Designing a minibinder against an actinomycete Bro-N domain-containing protein

A binder for this site had to solve a problem of mixed chemistry. The surface, mostly helical with loops at either end, scattered aromatic side chains among acidic, basic and neutral polar ones. Covering such a surface displaces water, so polar groups that become buried generally need new partners. The target was a Bro-N domain-containing protein from Actinomycetes, possibly a single domain of it, and the binder was a helical protein of 83 residues. Every structure and outcome described here was computed, and none was measured.

Target sequence: MWVFTTSGFVSAVYKDGALQVRSRDRKSLEGLAKQTGSAITATPLADYPYRIAITNEQFSTWVMQQAMSVEYKNFKSEVADTRGYSFAKPLNKVWSAMHDVEDEKARVR

Starting binder sequence: FTIRDFIDEPELILIERALIEGRNPADVARLRSLMRRIMDAIDRLNRSSGREAYRARREVYSLKYQIMDLVFDIMDREEKRRQ

Co-folded model of the target and the binder:
Amino acid sequence: MWVFTTSGFVSAVYKDGALQVRSRDRKSLEGLAKQTGSAITATPLADYPYRIAITNEQFSTWVMQQAMSVEYKNFKSEVADTRGYSFAKPLNKVWSAMHDVEDEKARVR
Amino acid sequence: FTIRDFIDEPELILIERALIEGRNPADVARLRSLMRRIMDAIDRLNRSSGREAYRARREVYSLKYQIMDLVFDIMDREEKRRQ
């Protein structure tokens, strides 16, 4: 599962009997790590350098809290306010790339 | 369709800030040009149907990407300059 929040980006996969929640930067995991009491491990040569191991319940609780906290009118602008413009800039590429998945019915008026 | 159907209020605020705060004249000139081009693309969208409207809509989104990419570059440089 990929999760974009105003704090960053995390990728969650099931591995070794738990969720491995991963990021490309430490700060994207700091809020989740603090909430769960989990240590962030660094793996510099991996595709995702930063990782925590948590339960599905811990991750689900955190995701629910992120969803409940949505008060912003524009996600990318809120990420820029929280993490800066250089961190938020890739989100414009994600927004642009997702046009390629546009439904065929939405293509024609 | 109007500009506000494609660029929301937070984004318009950032565009305006980039036009005012941007210190590189070439960047500000490019941003103004992109804003004129997206308005022209919206006008074409309003006059067309079928595949022509689809192509115009895709151009509006391509121009919006270029606008926000440039805005974030301008604002990043200006934020770093204030350190």

In the starting model, the binder's third helix ran along the target from Y85 to R107, while its first helix and the preceding loop reached the target's N74 and Y85. Each candidate was made from the best design so far and compared with it.

1. The first candidate swapped L to H at position 14, V to A at position 60 and D to N at position 69. The binder's L14 had rested against the target's Y85, V60 had no lasting contact, and D69 had formed a salt bridge with the target's K89. The ranking was essentially unchanged, and the starting design was kept. H14 hydrogen-bonded to the target's Y85 and S77 backbone, while N69 touched K89 without pairing charges. Gains and losses may have canceled.

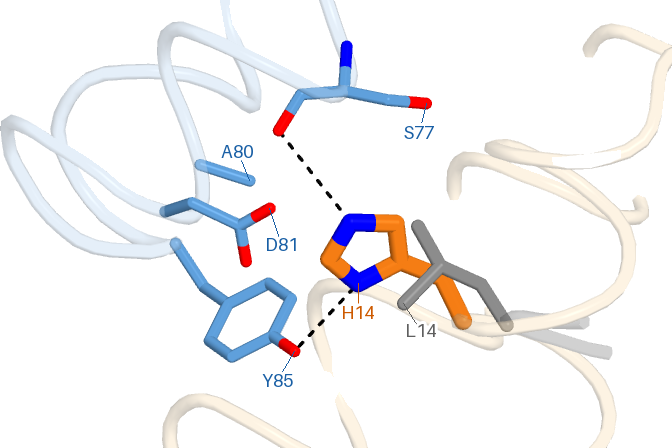
The L to H swap at position 14 near the target's S77, A80, D81 and Y85, with the old side chain gray, the new one orange and target residues blue. Each close-up shows one of several predicted models, with close polar atoms joined by dashes; the description keeps to bonds found in a majority of the models.

2. This candidate combined K to E at position 64, F to Y at position 72 and E to V at position 79, all in the third helix. K64 had lain against the target's W95, F72 against its K76, Y85, A88 and K89, and E79 had grazed its G84 and Y85. The candidate ranked far higher and became the best design so far. E64 stayed beside W95, Y72 hydrogen-bonded to the target's K76 backbone, and V79 settled against Y85. The added hydroxyl and the nonpolar cover for Y85 were plausible contributors, but no swap could be credited individually.

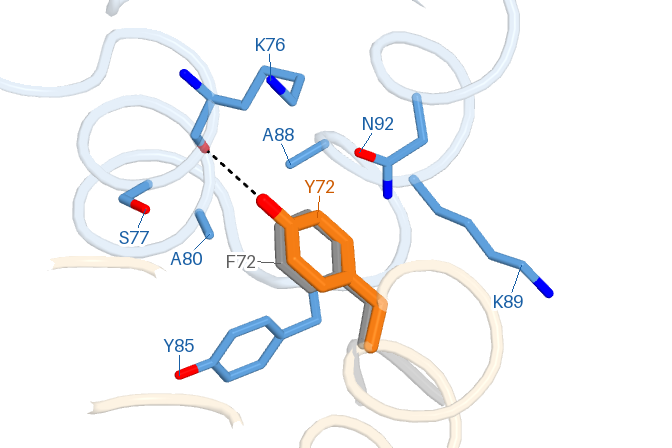
The F to Y swap at position 72, with the target's K76, Y85, A88 and K89.

3. In the first helix, E was swapped to L at position 11. The glutamate had hydrogen-bonded to the target's N74 and formed a salt bridge with its K76. The swap was computed to be about neutral and was not carried forward. L11 made no persistent contact, although the binder's M68 now reached the target's N92 and W95. The glutamate's polar bonds appeared dispensable here, or were compensated elsewhere.

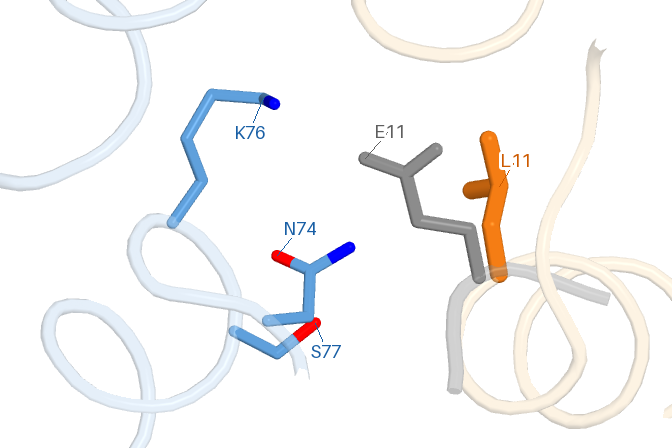
The E to L swap at position 11, with the target's N74, K76 and S77.

4. The next swap was Y to N at position 61, in the third helix. The tyrosine had lain against the target's H99 and E102, hydrogen-bonding to E102 and R107. This candidate ranked lower. N61 retained only the contact with H99, probably because its short amide could neither cover the same surface nor reach the more distant partners.

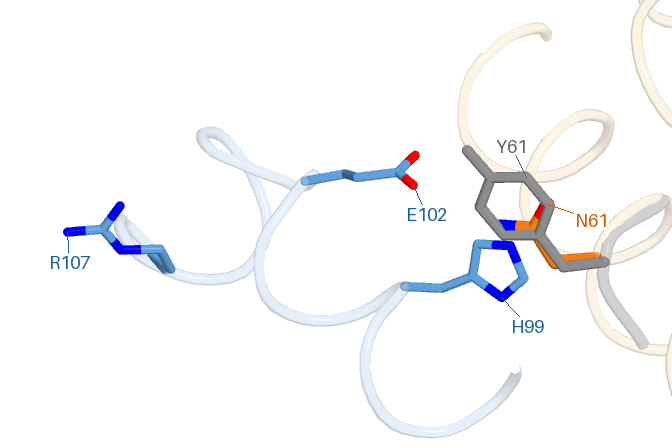
The Y to N swap at position 61, with the target's H99, E102 and R107.

5. The same tyrosine, with its contacts to the target's H99, E102 and R107, was swapped from Y to R at position 61. The change was predicted to destabilize the complex greatly. R61 touched H99 and formed a salt bridge with E102, but the binder's Y54 lost the target's E104, and the binder's R57 left R107. A complementary charge was apparently a poor substitute for the rigid ring and its hydroxyl.

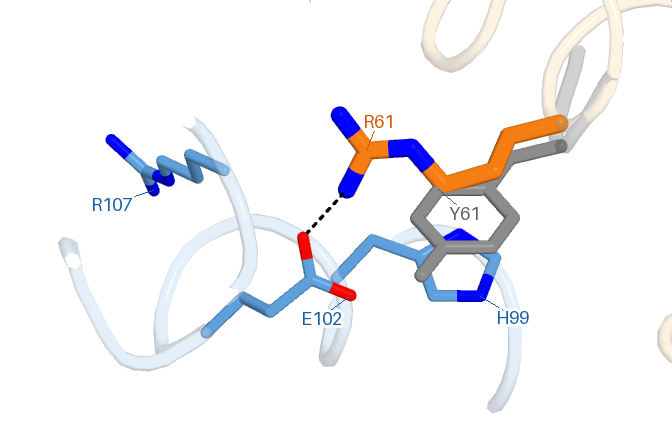
The Y to R swap at position 61, beside the target's H99, E102 and R107.

6. Here the swaps were D to S at position 8, R to K at position 58 and Y to E at position 61. D8, in a loop, had hydrogen-bonded to the target's N74. R58 had engaged the target's H99 and D100, and Y61 its H99, E102 and R107. The combination was computed to be strongly unfavorable. S8 kept its hydrogen bond, but K58 only brushed H99, and E61 paired with R107 while approaching the negative E102. Repulsion and the lost arginine contacts could both have contributed.

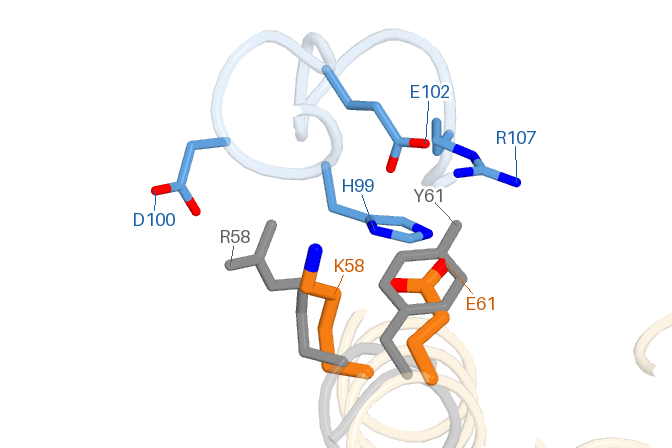
The swaps Y to E at position 61 and R to K at position 58, with the target's H99, D100, E102 and R107.

7. This candidate carried R to L at position 51, Y to R at position 65 and D to A at position 76. R51 had skimmed the target's E104, Y65 had covered its N92, K93 and S96, and D76 had touched its Y85. It ranked lower. L51 had no stable partner, A76 scarcely reached the target, and R65 kept the tyrosine's neighbors. The binder's D69 also lost its salt bridge to the target's K89. Added positive charge beside the target's K93 may have hurt, though the swaps were not separated.

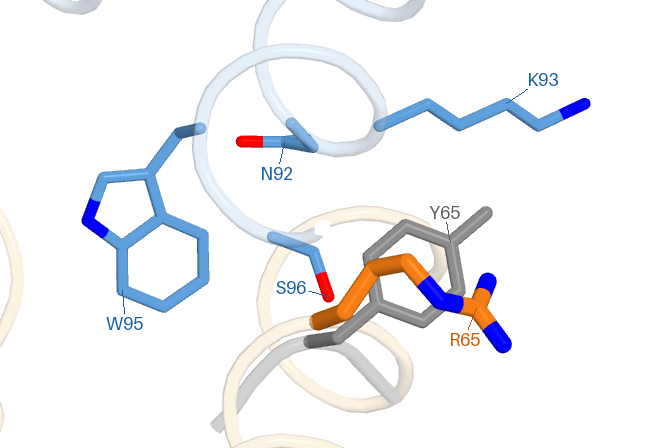
The Y to R swap at position 65, with the target's N92, K93, W95 and S96.

8. In the first helix, L was swapped to Y at position 14, where leucine had touched only the target's Y85. The swap was predicted to stabilize the complex, and this became the best design so far. Y14 spread across the target's S77, A80 and Y85 and hydrogen-bonded to D81 and the S77 backbone. The binder's E9 and P10 also reached the target's K73. Tyrosine probably suited this patch by combining a broad ring with a hydroxyl that could reach D81, a bond the histidine of candidate 1 had not made.

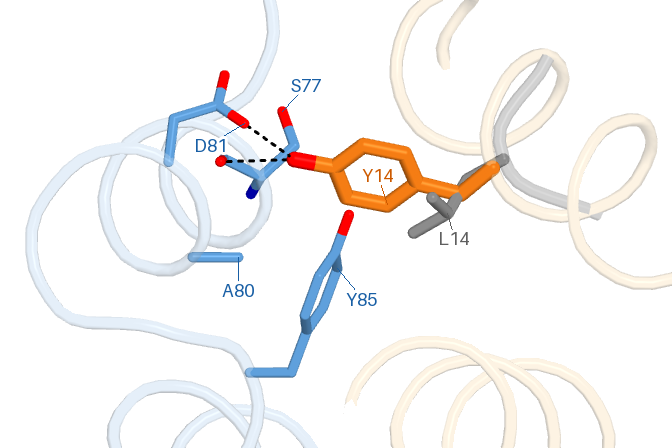
The L to Y swap at position 14, with the target's S77, A80, D81 and Y85.

9. The next candidate joined D to S at position 8, R to K at position 51 and R to Y at position 57. D8 had bonded to the target's N74, R51 had grazed its E104, and R57 had lain against its R107 despite their shared charge. The candidate ranked far lower. S8 and K51 kept similar contacts and Y57 hydrogen-bonded to R107, but the binder's Y14 and Y54 lost hydrogen bonds to the target's S77 and E102, respectively. Those indirect losses may have outweighed any relief of repulsion.

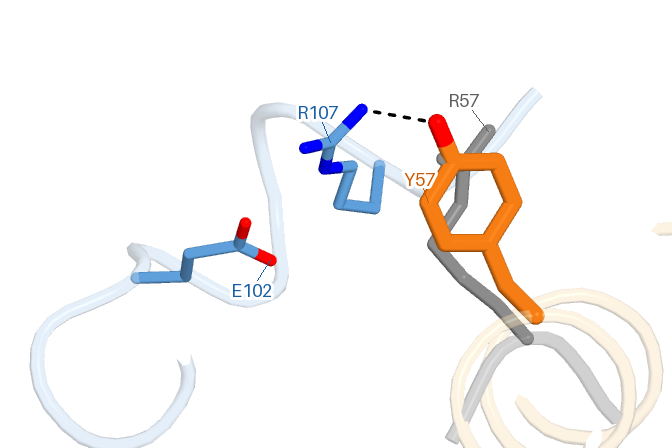
The R to Y swap at position 57, with the target's E102 and R107.

10. Y was swapped to H at position 54, in the third helix. The tyrosine had hydrogen-bonded to the target's E102 and nestled among its E104, R107 and V108. This was computed to be highly unfavorable. H54 touched only R107, suggesting that the smaller ring could not span this end of the site.

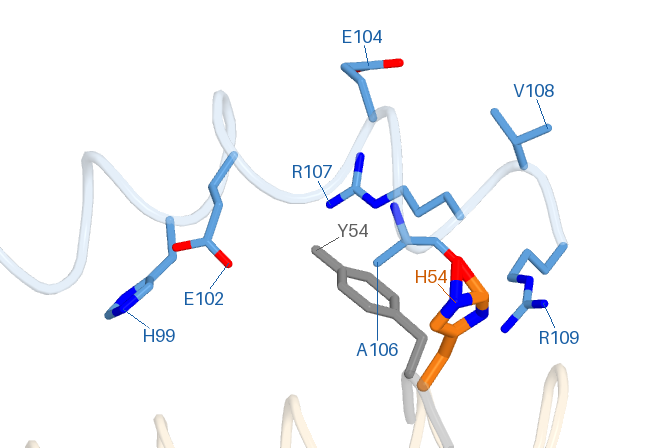
The Y to H swap at position 54, with the target's E102, E104, R107 and V108.

11. This candidate swapped E to S at position 11, where glutamate had touched the target's N74 and paired with its K76. It ranked much lower. S11 hydrogen-bonded to N74, but the binder's E9 and P10 lost the target's K73, and its Y14 lost the target's A80. Because leucine had been tolerated, albeit in an earlier design, the missing salt bridge was an incomplete explanation. Serine's weaker helix preference may have unsettled the first helix.

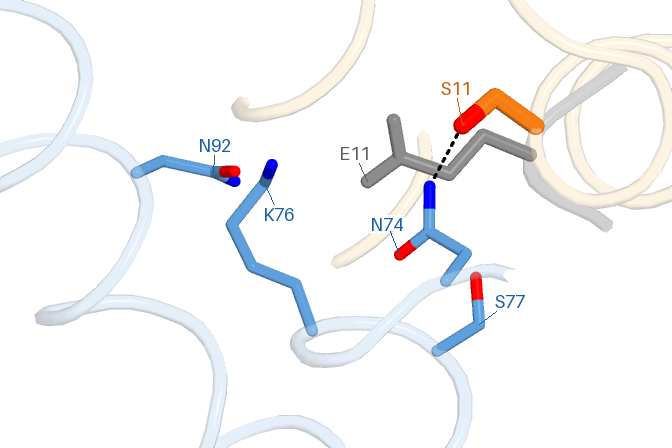
The E to S swap at position 11, with the target's N74, K76 and S77.

12. Midway along the third helix, E was swapped to Y at position 64, where the side chain had rested on the target's W95. The candidate ranked far lower, and its placement on the target could not be predicted reliably. A bulky ring may have crowded a spot that had accommodated flexible lysine and glutamate, but no contacts were available to confirm this.

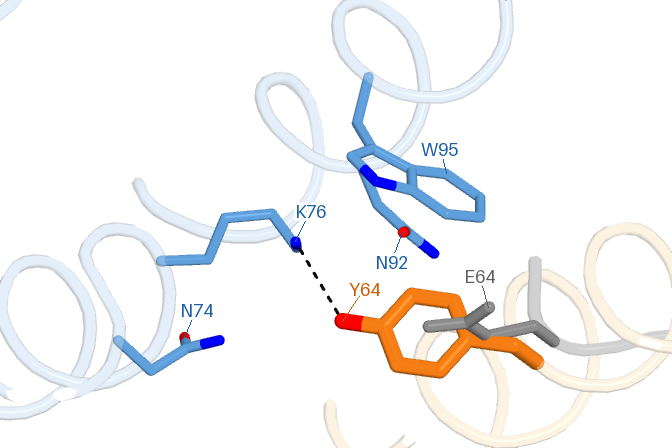
The E to Y swap at position 64, with target residues including N92 and W95.

13. The swaps here were Y to L at position 14, Y to L at position 61 and Y to F at position 72. Y14 had engaged the target's S77, A80, D81 and Y85, Y61 its H99 and E102, and Y72 its Y85, A88 and K89. Together they were predicted to destabilize the complex severely. L14 touched only Y85, L61 lay against W95 and H99, and F72 remained well surrounded. The hydrogen bonds from positions 14 and 61 disappeared, a likely part of the cost.

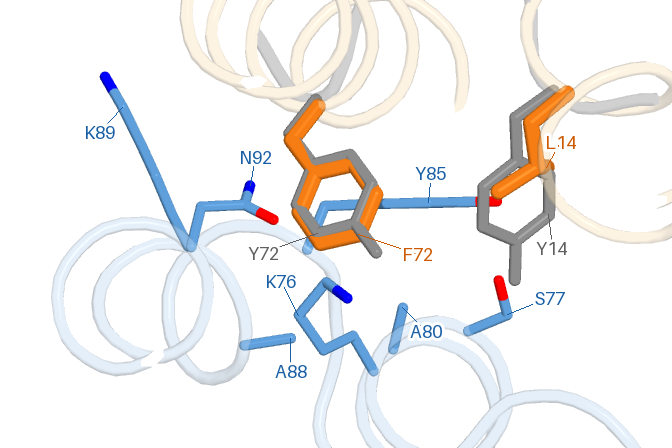
The swaps Y to F at position 72 and Y to L at position 14, with the target's K76, S77, A80, Y85, A88 and K89.

14. E was swapped to G at position 11, removing the side chain that had met the target's N74 and K76. The result was computed to be very unfavorable. G11 held no lasting contact, and the binder's E9 and P10 lost their target partners too. Glycine, like serine, favors helices less than glutamate or leucine does, which supported a structural role for this position.

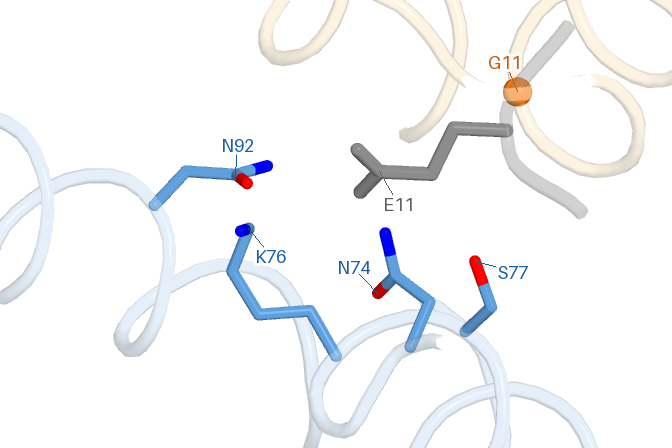
The E to G swap at position 11, with the target's N74, K76 and S77.

15. This candidate swapped Y to H at position 61, where tyrosine had touched the target's H99 and hydrogen-bonded to its E102. It ranked lower. H61 kept only H99, and the binder moved on the target, rearranging contacts as far away as its own D8 and E9. An aromatic ring without tyrosine's reach seemed insufficient.

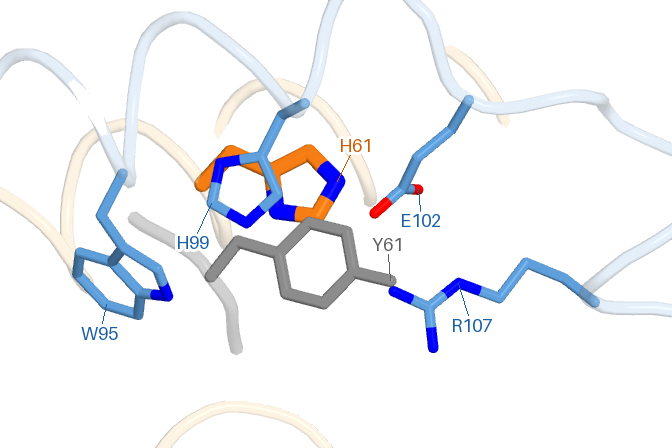
The Y to H swap at position 61, with the target's W95, H99, E102 and R107.

16. R was swapped to F at position 58. The arginine had lain against the target's H99, hydrogen-bonded to its backbone and formed a salt bridge with D100. The swap was predicted to destabilize the complex. F58 still touched H99 but could make neither polar bond, which probably explained the decline. The binder's Y54 also lost the target's E102 and R107.

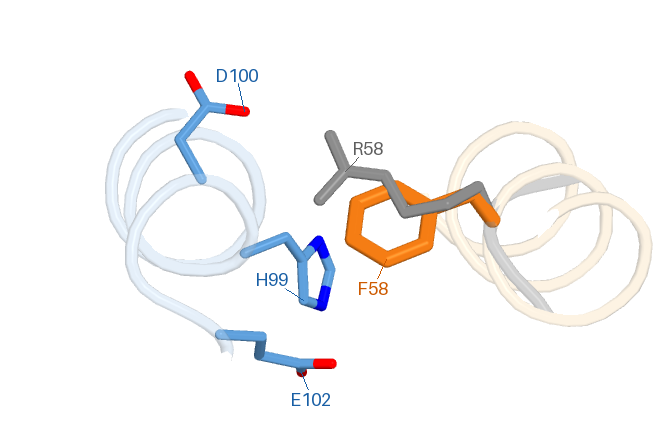
The R to F swap at position 58, with the target's H99, D100 and E102.

17. This candidate combined Y to L at position 61, E to L at position 64 and D to K at position 69. Y61 had met the target's H99 and E102, E64 its W95, and D69 its K89. It ranked far lower, and no dependable model of the complex emerged. A lysine facing the target's K89 might have been repelled, but the cause could not be assigned.

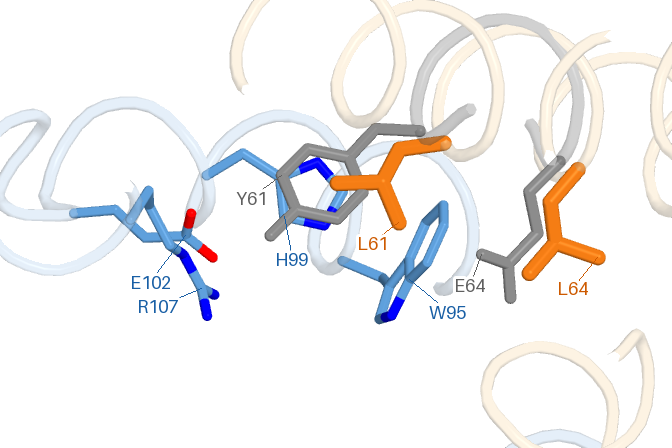
The swaps Y to L at position 61 and E to L at position 64, with the target's W95, H99, E102 and R107.

18. The swap of Y to L at position 61 was then made alone, replacing the ring that met the target's H99 and E102. It was computed to be strongly unfavorable. L61 touched W95 and H99, but neither it nor the binder's Y54 hydrogen-bonded to E102. Nonpolar bulk apparently could not replace tyrosine's shape and hydroxyl, and this swap alone could have accounted for much of the decline in candidates 13 and 17.

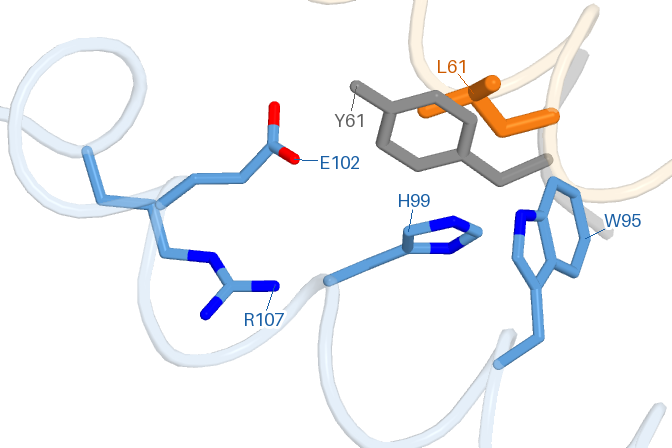
The Y to L swap at position 61, with the target's W95, H99, E102 and R107.

19. In the second helix, N was swapped to F at position 46, where asparagine had only brushed the target's R109. The candidate ranked much lower. The backbone of F46 hydrogen-bonded to R109, while the binder's Y54 lost its bond to the target's E102. These modest contact changes did not explain so large a drop.

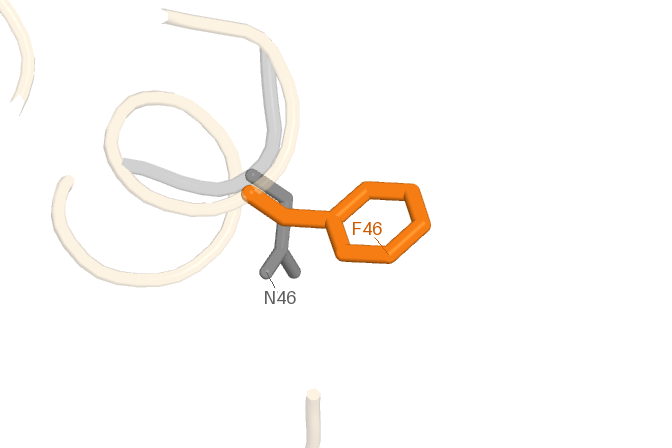
The N to F swap at position 46, with no target residue near enough to be drawn.

The best design overall was candidate 8, which ranked far higher than the start and had a confidently predicted interface. It carried L to Y at position 14, K to E at position 64, F to Y at position 72 and E to V at position 79.

Final binder sequence: FTIRDFIDEPELIYIERALIEGRNPADVARLRSLMRRIMDAIDRLNRSSGREAYRARREVYSLEYQIMDLVYDIMDREVKRRQ

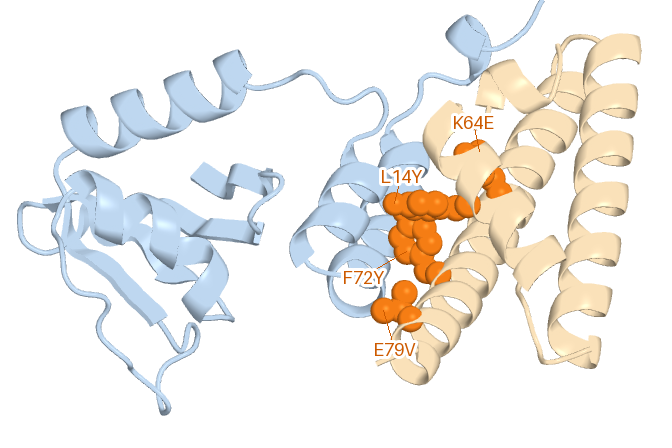
The whole final complex, with the target pale blue, the binder pale orange and side chains that differ from the start shown as orange spheres.

For this target, the predictions favored tyrosines that both covered surface and hydrogen-bonded to an acidic residue: the binder's Y14 at the target's S77, A80, D81 and Y85, its Y54 among the target's E102, E104, R107 and V108, and its Y61 at the target's H99 and E102. They also favored arginine at binder position 58, facing the target's H99 and D100, and a helix-forming residue such as glutamate at position 11. The binder's E64, Y72 and V79 were favored as a group. Its Y65 and the acidic D69 and D73, both paired with the target's K89, filled out the middle of the interface, though none was tested alone.

The predictions disfavored every replacement tried for the binder's Y61, along with histidine at position 54, serine or glycine at 11, tyrosine at 64 and phenylalanine at 46 or 58. A new salt bridge or hydrogen bond was a poor guide by itself when neighboring residues lost their contacts.